Scientist: This site on GMP synthase [glutamine-hydrolyzing] mixes prolines and aromatic rings with charged and polar side chains, spread over helices and loops. How does a 65-residue minibinder cover the greasy parts while satisfying the polar ones?

The target is: MDIFLETKRLMLRQFTELDADFLWNLDNDPRVMKYINGGHPTPKEVIQTQTLPRFIGYYSRYPFFGVWAVIEKATGELIGWVHFFPAIDHPFAVALNLVQPDEIALGYRLVYQSWGKGYATEACQILIDKGFSEWGVKRVIAWALVANQGSIRVMEKLGLTLEKQFRFSEHQLPYSSFEERQAVKYSRGR

The starting binder is: MKKTVKYDLEEFGIDAYIVLIYNPETDHIYNYYYIDRDGKRLSPDQDYAIQELGLNGNSILKKIR

Predicted complex (target, then binder):
């Protein structure tokens, strides 16, 4: 296993084709997916043929950016992922004029059992620190639904501050109300 | 029980189809994927671009019920 980065409690590594079952289980936990897609399941074939190949594709495209599998050292278990890659690689963000070419988007998704341990902040912090000190990153951004207060608290702990408000479309969040689509963009400069 | 629907994404400005395979009694989605006009699968980056615009199995199922 090639370790990309390491923290006190966590290791970050590349995804491999062997991680498909984990990703499927992660994306099918309605507690995890509540503020992502309304808690709706994602088919295993979508994970295997679309999601995972895209994650793996980042590693040949960028030397330091991508979607990184998060391993809890104490158990050796894969507990989720963090992403850290150019914000312009998010098509919806470009379509909404939310992002600039030099901004790096930060995000995470952890199994429910790993919530409340500071893991999201710990994993994201090392990416921000490396980004600013070694990889030429000048500005980090993240976004979340307003209702996702846990994610907003993580962004605040990482030193990001509110930059703007926006709204996801009905297509992005089917079965949502107008109010439920309200979202925020947070950012932090070097 | 599986039903297959090929839905044209032209109304959203996208030159592709989404193929949705689902159970019409429960609305369980078994799979969805994207193909061009020749029936060839799109690349992962193209898939992601369409998905991020909100045009995925769940959103299309809602449109067709």
């Amino acid at each position: 296993m090639d370790i990309f980065l390491e923290t006190k409690r966590l290791m970050l590594r590349q995804f491999t084709e062997l991680d498909a079952d984990f990703l499927w289980n992660l994306d099918n936990d309605p507690r995890v997916m509540k503020y992502i897609n309304g808690g709706h399941p994602t088919p295993k074939e979508v994970i295997q043929t679309q999601t995972l190949p895209r994650f793996i594709g980042y590693y040949s495209r960028y030397p330091f950016f991508g979607v990184w599998a998060v391993i809890e050292k104490a158990t050796g278990e894969l507990i989720g992922w963090v992403h850290f890659f150019p914000a312009i690689d998010h098509p919806f963000a470009v379509a909404l004029n939310l992002v600039q070419p030099d901004e790096i988007a930060l995000g995470y998704r952890l199994v429910y059992q790993s919530w409340g341990k500071g893991y999201a902040t710990e994993a994201c912090q090392i990416l921000i620190d490396k980004g600013f000190s070694e990889w030429g990153v000048k500005r980090v951004i993240a976004w979340a639904l307003v209702a996702n207060q846990g994610s907003i608290r993580v962004m605040e702990k990482l030193g990001l501050t509110l930059e703007k408000q926006f709204r996801f479309s009905e297509h992005q969040l089917p079965y949502s109300s107008f109010e439920e689509r309200q979202a925020v963009k947070y950012s932090r400069g070097r | 029980m599986k039903k297959t629907v090929k839905y044209d994404l032209e109304e959203f400005g996208i030159d592709a189809y989404i193929v949705l395979i689902y159970n019409p009694e429960t609305d369980h989605i078994y799979n969805y994927y994207y193909i061009d006009r020749d029936g060839k699968r799109l690349s992962p980056d193209q898939d992601y671009a369409i998905q991020e615009l909100g045009l995925n199995g769940n959103s299309i199922l809602k449109k067709i019920r």

Colleague: We can judge that edit by edit. All structures and effects here are inferred from computed models rather than measured.

Scientist: The first step is D27G, at a binder loop residue with no steady target contact. Would the binder be predicted to hold on more firmly?

Colleague: No, about as firmly as before. Gly27 makes no steady contact either, which probably explains the indifference. The starting sequence remains the working design.

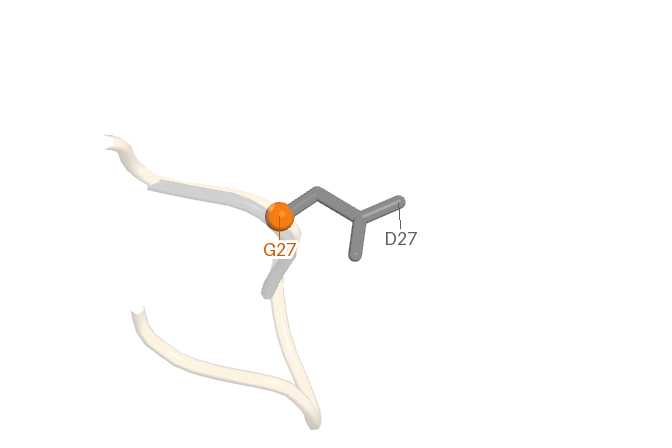
D27G, with no target residue close enough to draw; close-ups show old side chains in gray, new ones in orange and target residues in blue. Here and below, any dashes link polar atoms that lie close in one sampled model; the text follows the consensus of the predictions, so the two can differ.

Scientist: Gln51, in the binder's first helix, hydrogen-bonds to the target's Gln50. Does Q51W help or hurt?

Colleague: It hurts predicted binding badly, and the model finds no reliable docking arrangement. A bulky indole probably cannot reproduce the amide's hydrogen bond in that space. Gln51 stays.

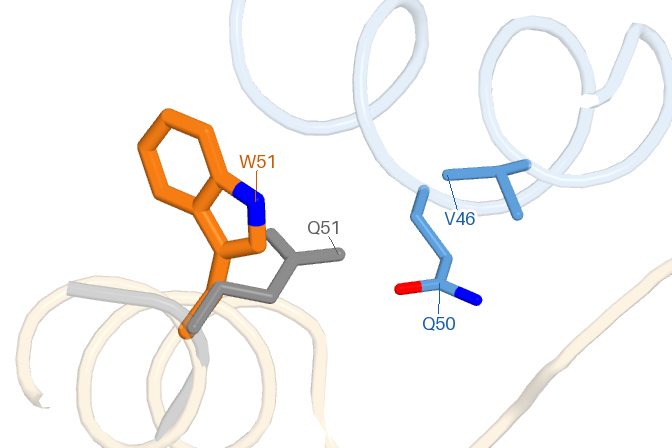
Q51W overlaid on the earlier pose, with target Val46 and Gln50.

Scientist: The binder's loop residue Ile29 rests against the target's Pro43. Does I29R outperform the working design?

Colleague: No, it is predicted to fall far short, with no dependable placement. A proline ring offers nonpolar surface and nothing to offset a charge, so isoleucine likely suits it better.

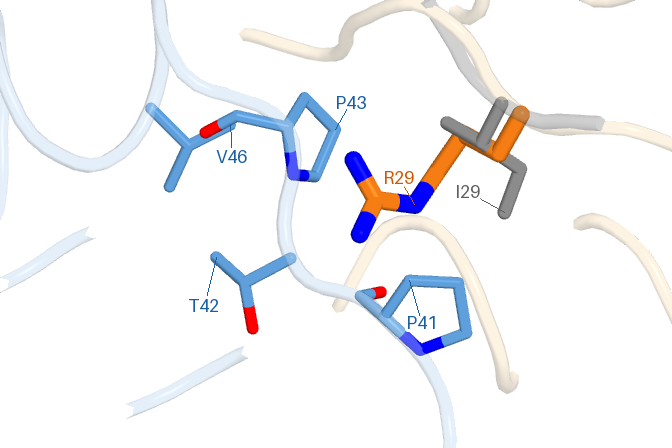
I29R overlaid on the earlier pose, with target Pro41, Thr42, Pro43 and Val46.

Scientist: Now D27G comes with D47S and E52D, both in the first helix. Binder Asp47 lies against target Gln50. Binder Glu52 touches the target's His90, Pro91 and Phe92, and hydrogen-bonds to His90, the Phe92 backbone and, through its own backbone, Gln172. Is this variant stronger?

Colleague: Yes, it is predicted to be stronger, and all three edits enter the working design. Ser47 still meets Gln50, and Asp52 keeps the glutamate's contacts except the His90 hydrogen bond. Binder Pro44 gains target Pro53, and binder Leu53 gains target Pro91. Meanwhile binder Ala49 leaves Pro91, and binder Asp45 loses its salt bridge to target Arg61. Shorter side chains may let the helix settle differently. D27G did little alone, but no single edit can take the credit.

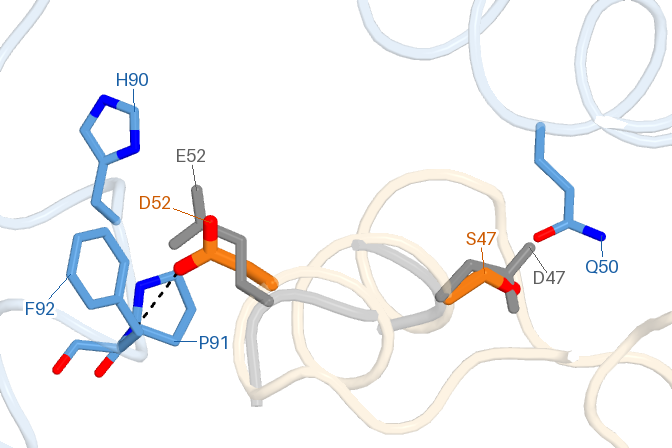
E52D and D47S, with target Gln50, His90, Pro91 and Phe92.

Scientist: Next are Y34K, R41K and L55F. In the binder, Tyr34 on the third strand grazes target Gln50, loop residue Arg41 grazes target Thr49, and loop residue Leu55 sits against target His171. Do these edits reduce the hold?

Colleague: Yes, the predicted hold drops sharply and the pose becomes uncertain. Phenylalanine might crowd His171, or losing Tyr34 might unsettle the binder's fold; this step cannot separate them.

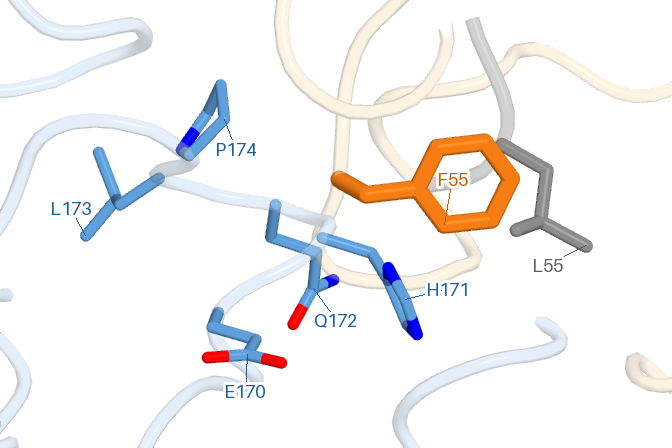
L55F overlaid on the earlier pose, with target residues Glu170 through Pro174.

Scientist: Tyr32, on the binder's third strand, covers the target's Pro43 and Val46, and its backbone hydrogen-bonds to target Gln50. Would Y32E give a firmer grip?

Colleague: No, a far looser one is predicted, with no convincing complex. Glutamate has the same backbone, so the likely trouble is replacing a broad ring with a charge on a nonpolar patch.

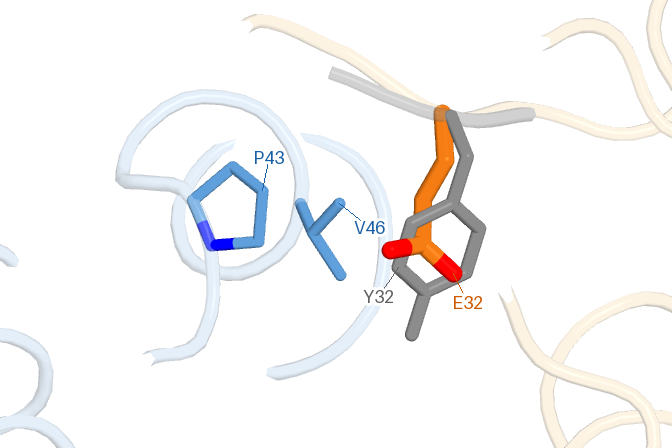
Y32E overlaid on the earlier pose, with target Pro43 and Val46.

Scientist: Take Y32H at that position, with R41V at the light Thr49 contact, and Y48F. Binder Tyr48, in the first helix, leans on target Arg54 and hydrogen-bonds to target His90. Does the set help or hurt?

Colleague: It hurts greatly in the prediction, leaving no trustworthy pose. Histidine is smaller and more polar than tyrosine, so it may cover the Pro43 patch poorly. Phenylalanine also lacks Tyr48's hydroxyl, so the blame is unresolved.

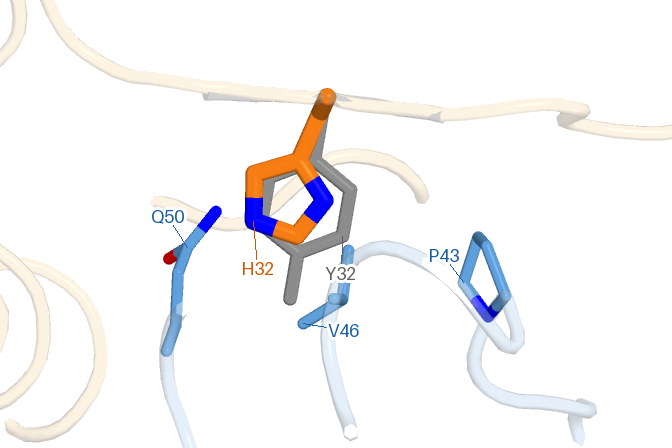
Y32H overlaid on the earlier pose, with target Pro43, Val46 and Gln50.

Scientist: Asn31, on the same binder strand, contacts the target's Glu45. Does N31I outperform the working design?

Colleague: No, the model puts it far behind and cannot place it reliably. A carboxylate is probably more comfortable beside a polar amide than beside a branched hydrocarbon.

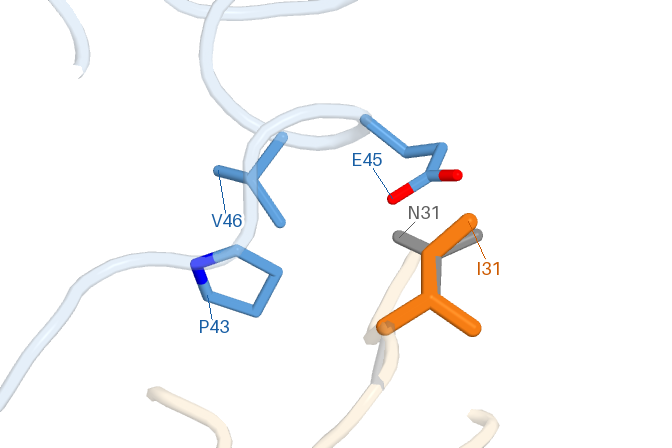
N31I overlaid on the earlier pose, with target Pro43, Glu45 and Val46.

Scientist: Ser59, in the binder's second helix, nestles against the target's His171 and Pro174. Is S59Y a stronger binder?

Colleague: No, it is predicted to be much weaker, without a well-defined pose. There may be too little room for a large ring where serine fits.

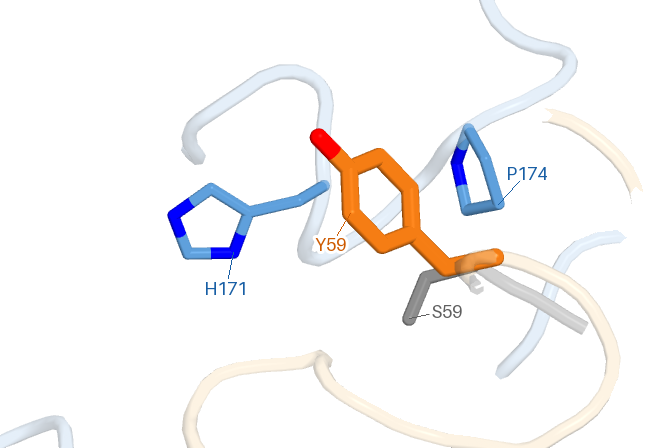
S59Y, with target His171 and Pro174.

Scientist: Further along that helix, binder Lys62 touches the target's Pro174 and Tyr175 and hydrogen-bonds to the Pro174 backbone. Does K62H reduce the hold?

Colleague: No, the predicted hold becomes firmer, and His62 joins the working design. It keeps both packing partners but gives up the hydrogen bond. A compact, flat imidazole may sit against those two rings better than a flexible charged chain, though the contacts alone don't explain the gain.

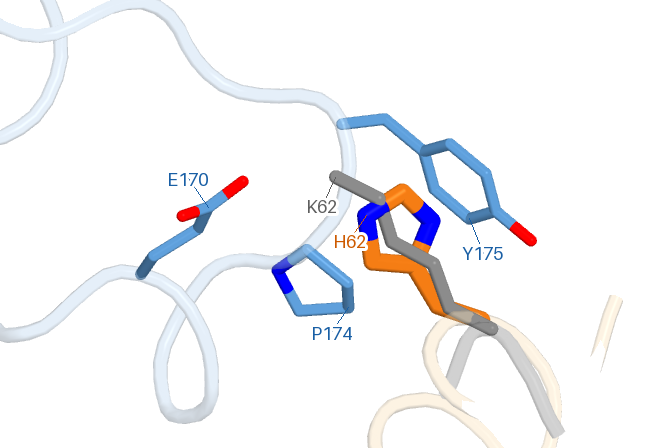
K62H, with target Glu170, Pro174 and Tyr175.

Scientist: Consider Y33R, Y34F and S59E. Both binder strand tyrosines only brush target Gln50, while Ser59 meets target His171 and Pro174. Would this variant hold more firmly?

Colleague: No, far less firmly by prediction, and its placement is unclear. Glutamate, like tyrosine, may be too large at position 59, but the strand edits could also be responsible.

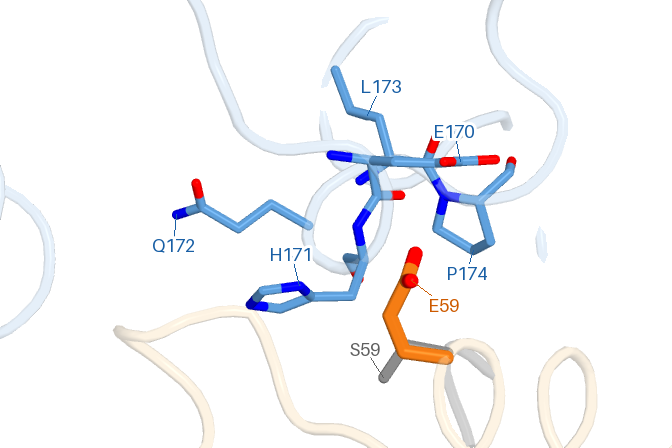
S59E overlaid on the earlier pose, with target residues Glu170 through Pro174.

Scientist: Y33R now comes with S47Q and Y48L. Binder Tyr33 and Ser47 just skim target Gln50. Binder Tyr48 lies against the target's Arg54 and Pro91 and hydrogen-bonds to His90. Do the edits help or hurt?

Colleague: They hurt predicted binding severely, and no reliable pose emerges. Leucine offers neither a flat ring nor a hydrogen-bonding group, a plausible cause that the accompanying edits leave unproven.

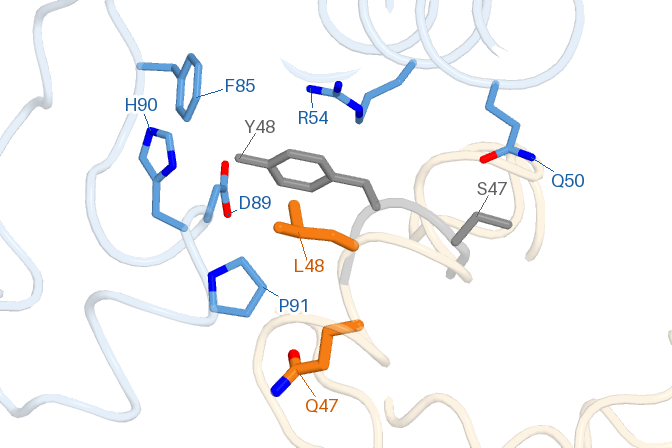
Y48L and S47Q, with target Gln50, Arg54, Phe85, Asp89, His90 and Pro91.

Scientist: Leu53, in the binder's first helix, touches the target's Pro91. Does L53I outperform the working design?

Colleague: No, it underperforms in the prediction. Ile53 reaches target Phe92 as well as Pro91, but binder Pro44 loses target Arg54. Branching next to the backbone may strain or shift the helix enough to outweigh the added contact. Leu53 stays.

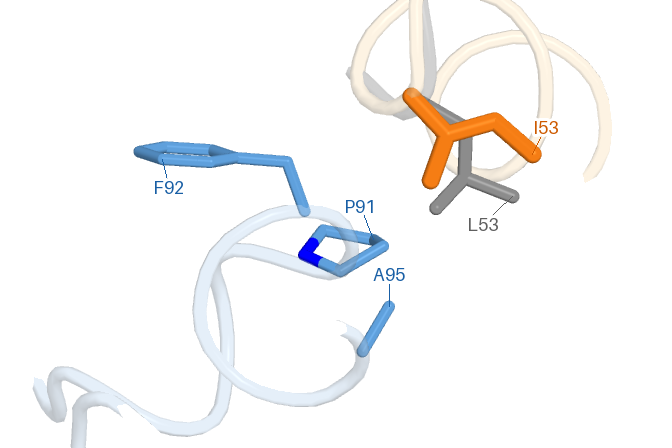
L53I, with target Pro91, Phe92 and Ala95.

Scientist: Then come I29T, Y34W and Y48N. These alter the binder's contact with target Pro43, its glancing touch on Gln50, and the ring beside Arg54, His90 and Pro91. Is the variant stronger?

Colleague: No, it is computed to be far weaker, with no settled docking. Threonine and asparagine both shrink the nonpolar surface facing a target proline, though the tryptophan may contribute too.

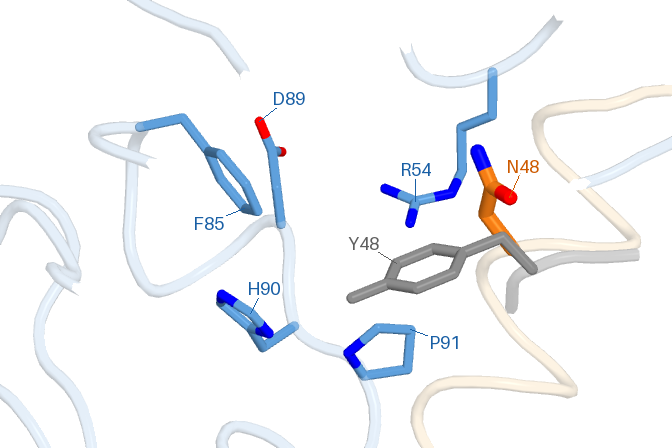
Y48N overlaid on the earlier pose, with target Arg54, Phe85, Asp89, His90 and Pro91.

Scientist: What about Y48F, L53E and G54A? Binder Tyr48 and Leu53 share target Pro91, Tyr48 also engages Arg54 and His90, and the binder's loop residue Gly54 grazes target His171 and Gln172. Is the hold reduced?

Colleague: Yes, the predicted hold is greatly reduced, and the model is unsure of the pose. A charge beside Pro91, a missing hydroxyl or a loop stiffened by losing glycine could each be responsible.

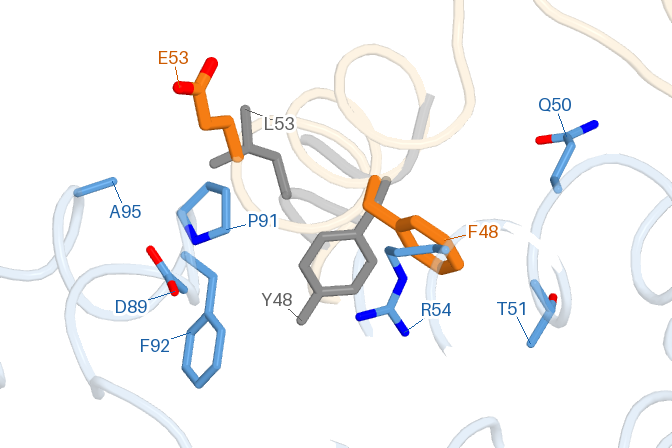
Y48F and L53E overlaid on the earlier pose, with target residues including Arg54, Pro91 and Phe92.

Scientist: Y48W changes only that binder tyrosine, with its packing against target Arg54 and Pro91 and its hydrogen bond to His90. Would the binder hold more firmly?

Colleague: Yes, a firmer hold is predicted, and Trp48 enters the working design. It spans the target's Arg54, Asp89, His90 and Pro91, without the tyrosine's hydrogen bond. Binder Asp52 now hydrogen-bonds to His90, and binder Ser47 sits more fully against target Gln50. The broader ring probably covers this surface better, so the hydroxyl itself seems dispensable.

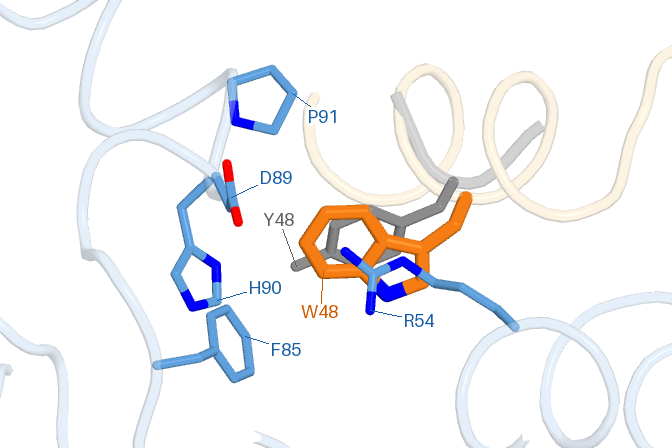
Y48W, with target Arg54, Phe85, Asp89, His90 and Pro91.

Scientist: With binder Trp48 against Arg54, Asp89, His90 and Pro91, does W48Q help or hurt?

Colleague: It hurts heavily in the model, which no longer finds a credible pose. Glutamine can hydrogen-bond but has no broad face, suggesting that ring area matters here. Trp48 stays.

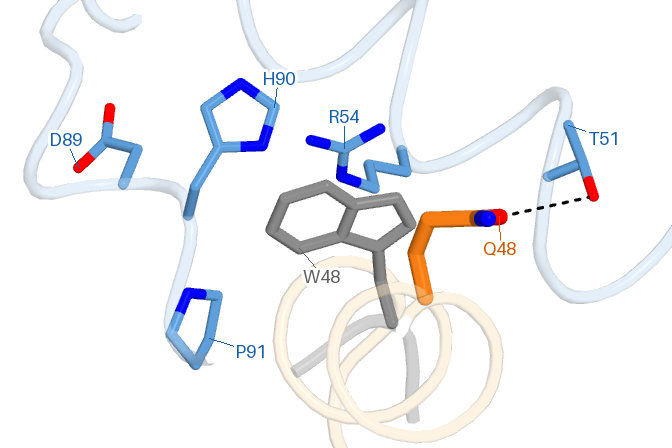
W48Q, with target Thr51, Arg54, Asp89, His90 and Pro91.

Scientist: Which design comes out best overall?

Colleague: The one carrying D27G, D47S, Y48W, E52D and K62H. It is predicted to bind far better than the start, with a confidently modelled interface.

Its sequence is: MKKTVKYDLEEFGIDAYIVLIYNPETGHIYNYYYIDRDGKRLSPDQSWAIQDLGLNGNSILHKIR

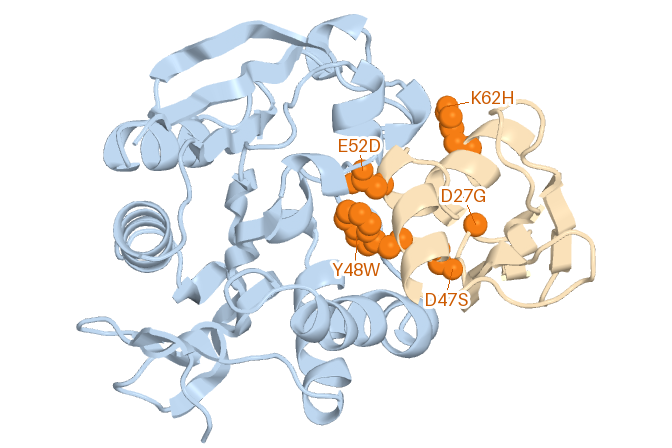
The final complex, with the target pale blue, the binder pale orange and side chains that differ from the start as orange spheres.

Scientist: So what does this target want from a binder?

Colleague: The predictions favor nonpolar or ring-shaped side chains against its prolines. On the binder, that means Ile29 and Tyr32 over target Pro43, Trp48 across the Arg54 and Pro91 surface, Leu53 beside Pro91, and His62 against Pro174 and Tyr175.

They favor polar partners in between: binder Asn31 by target Glu45, Gln51 bonding to Gln50, and Asp52 bonding to His90 and the Phe92 backbone. Asp52 and the small Ser47 are supported only as part of a combined change. Near target His171, the favored design keeps Phe12, Leu55 and a small Ser59.

They argue against charges at binder positions 29 and 32, a hydrocarbon at 31, bulky rings at 51 and 59, branching near the backbone at 53, and giving up the aromatic ring at 48.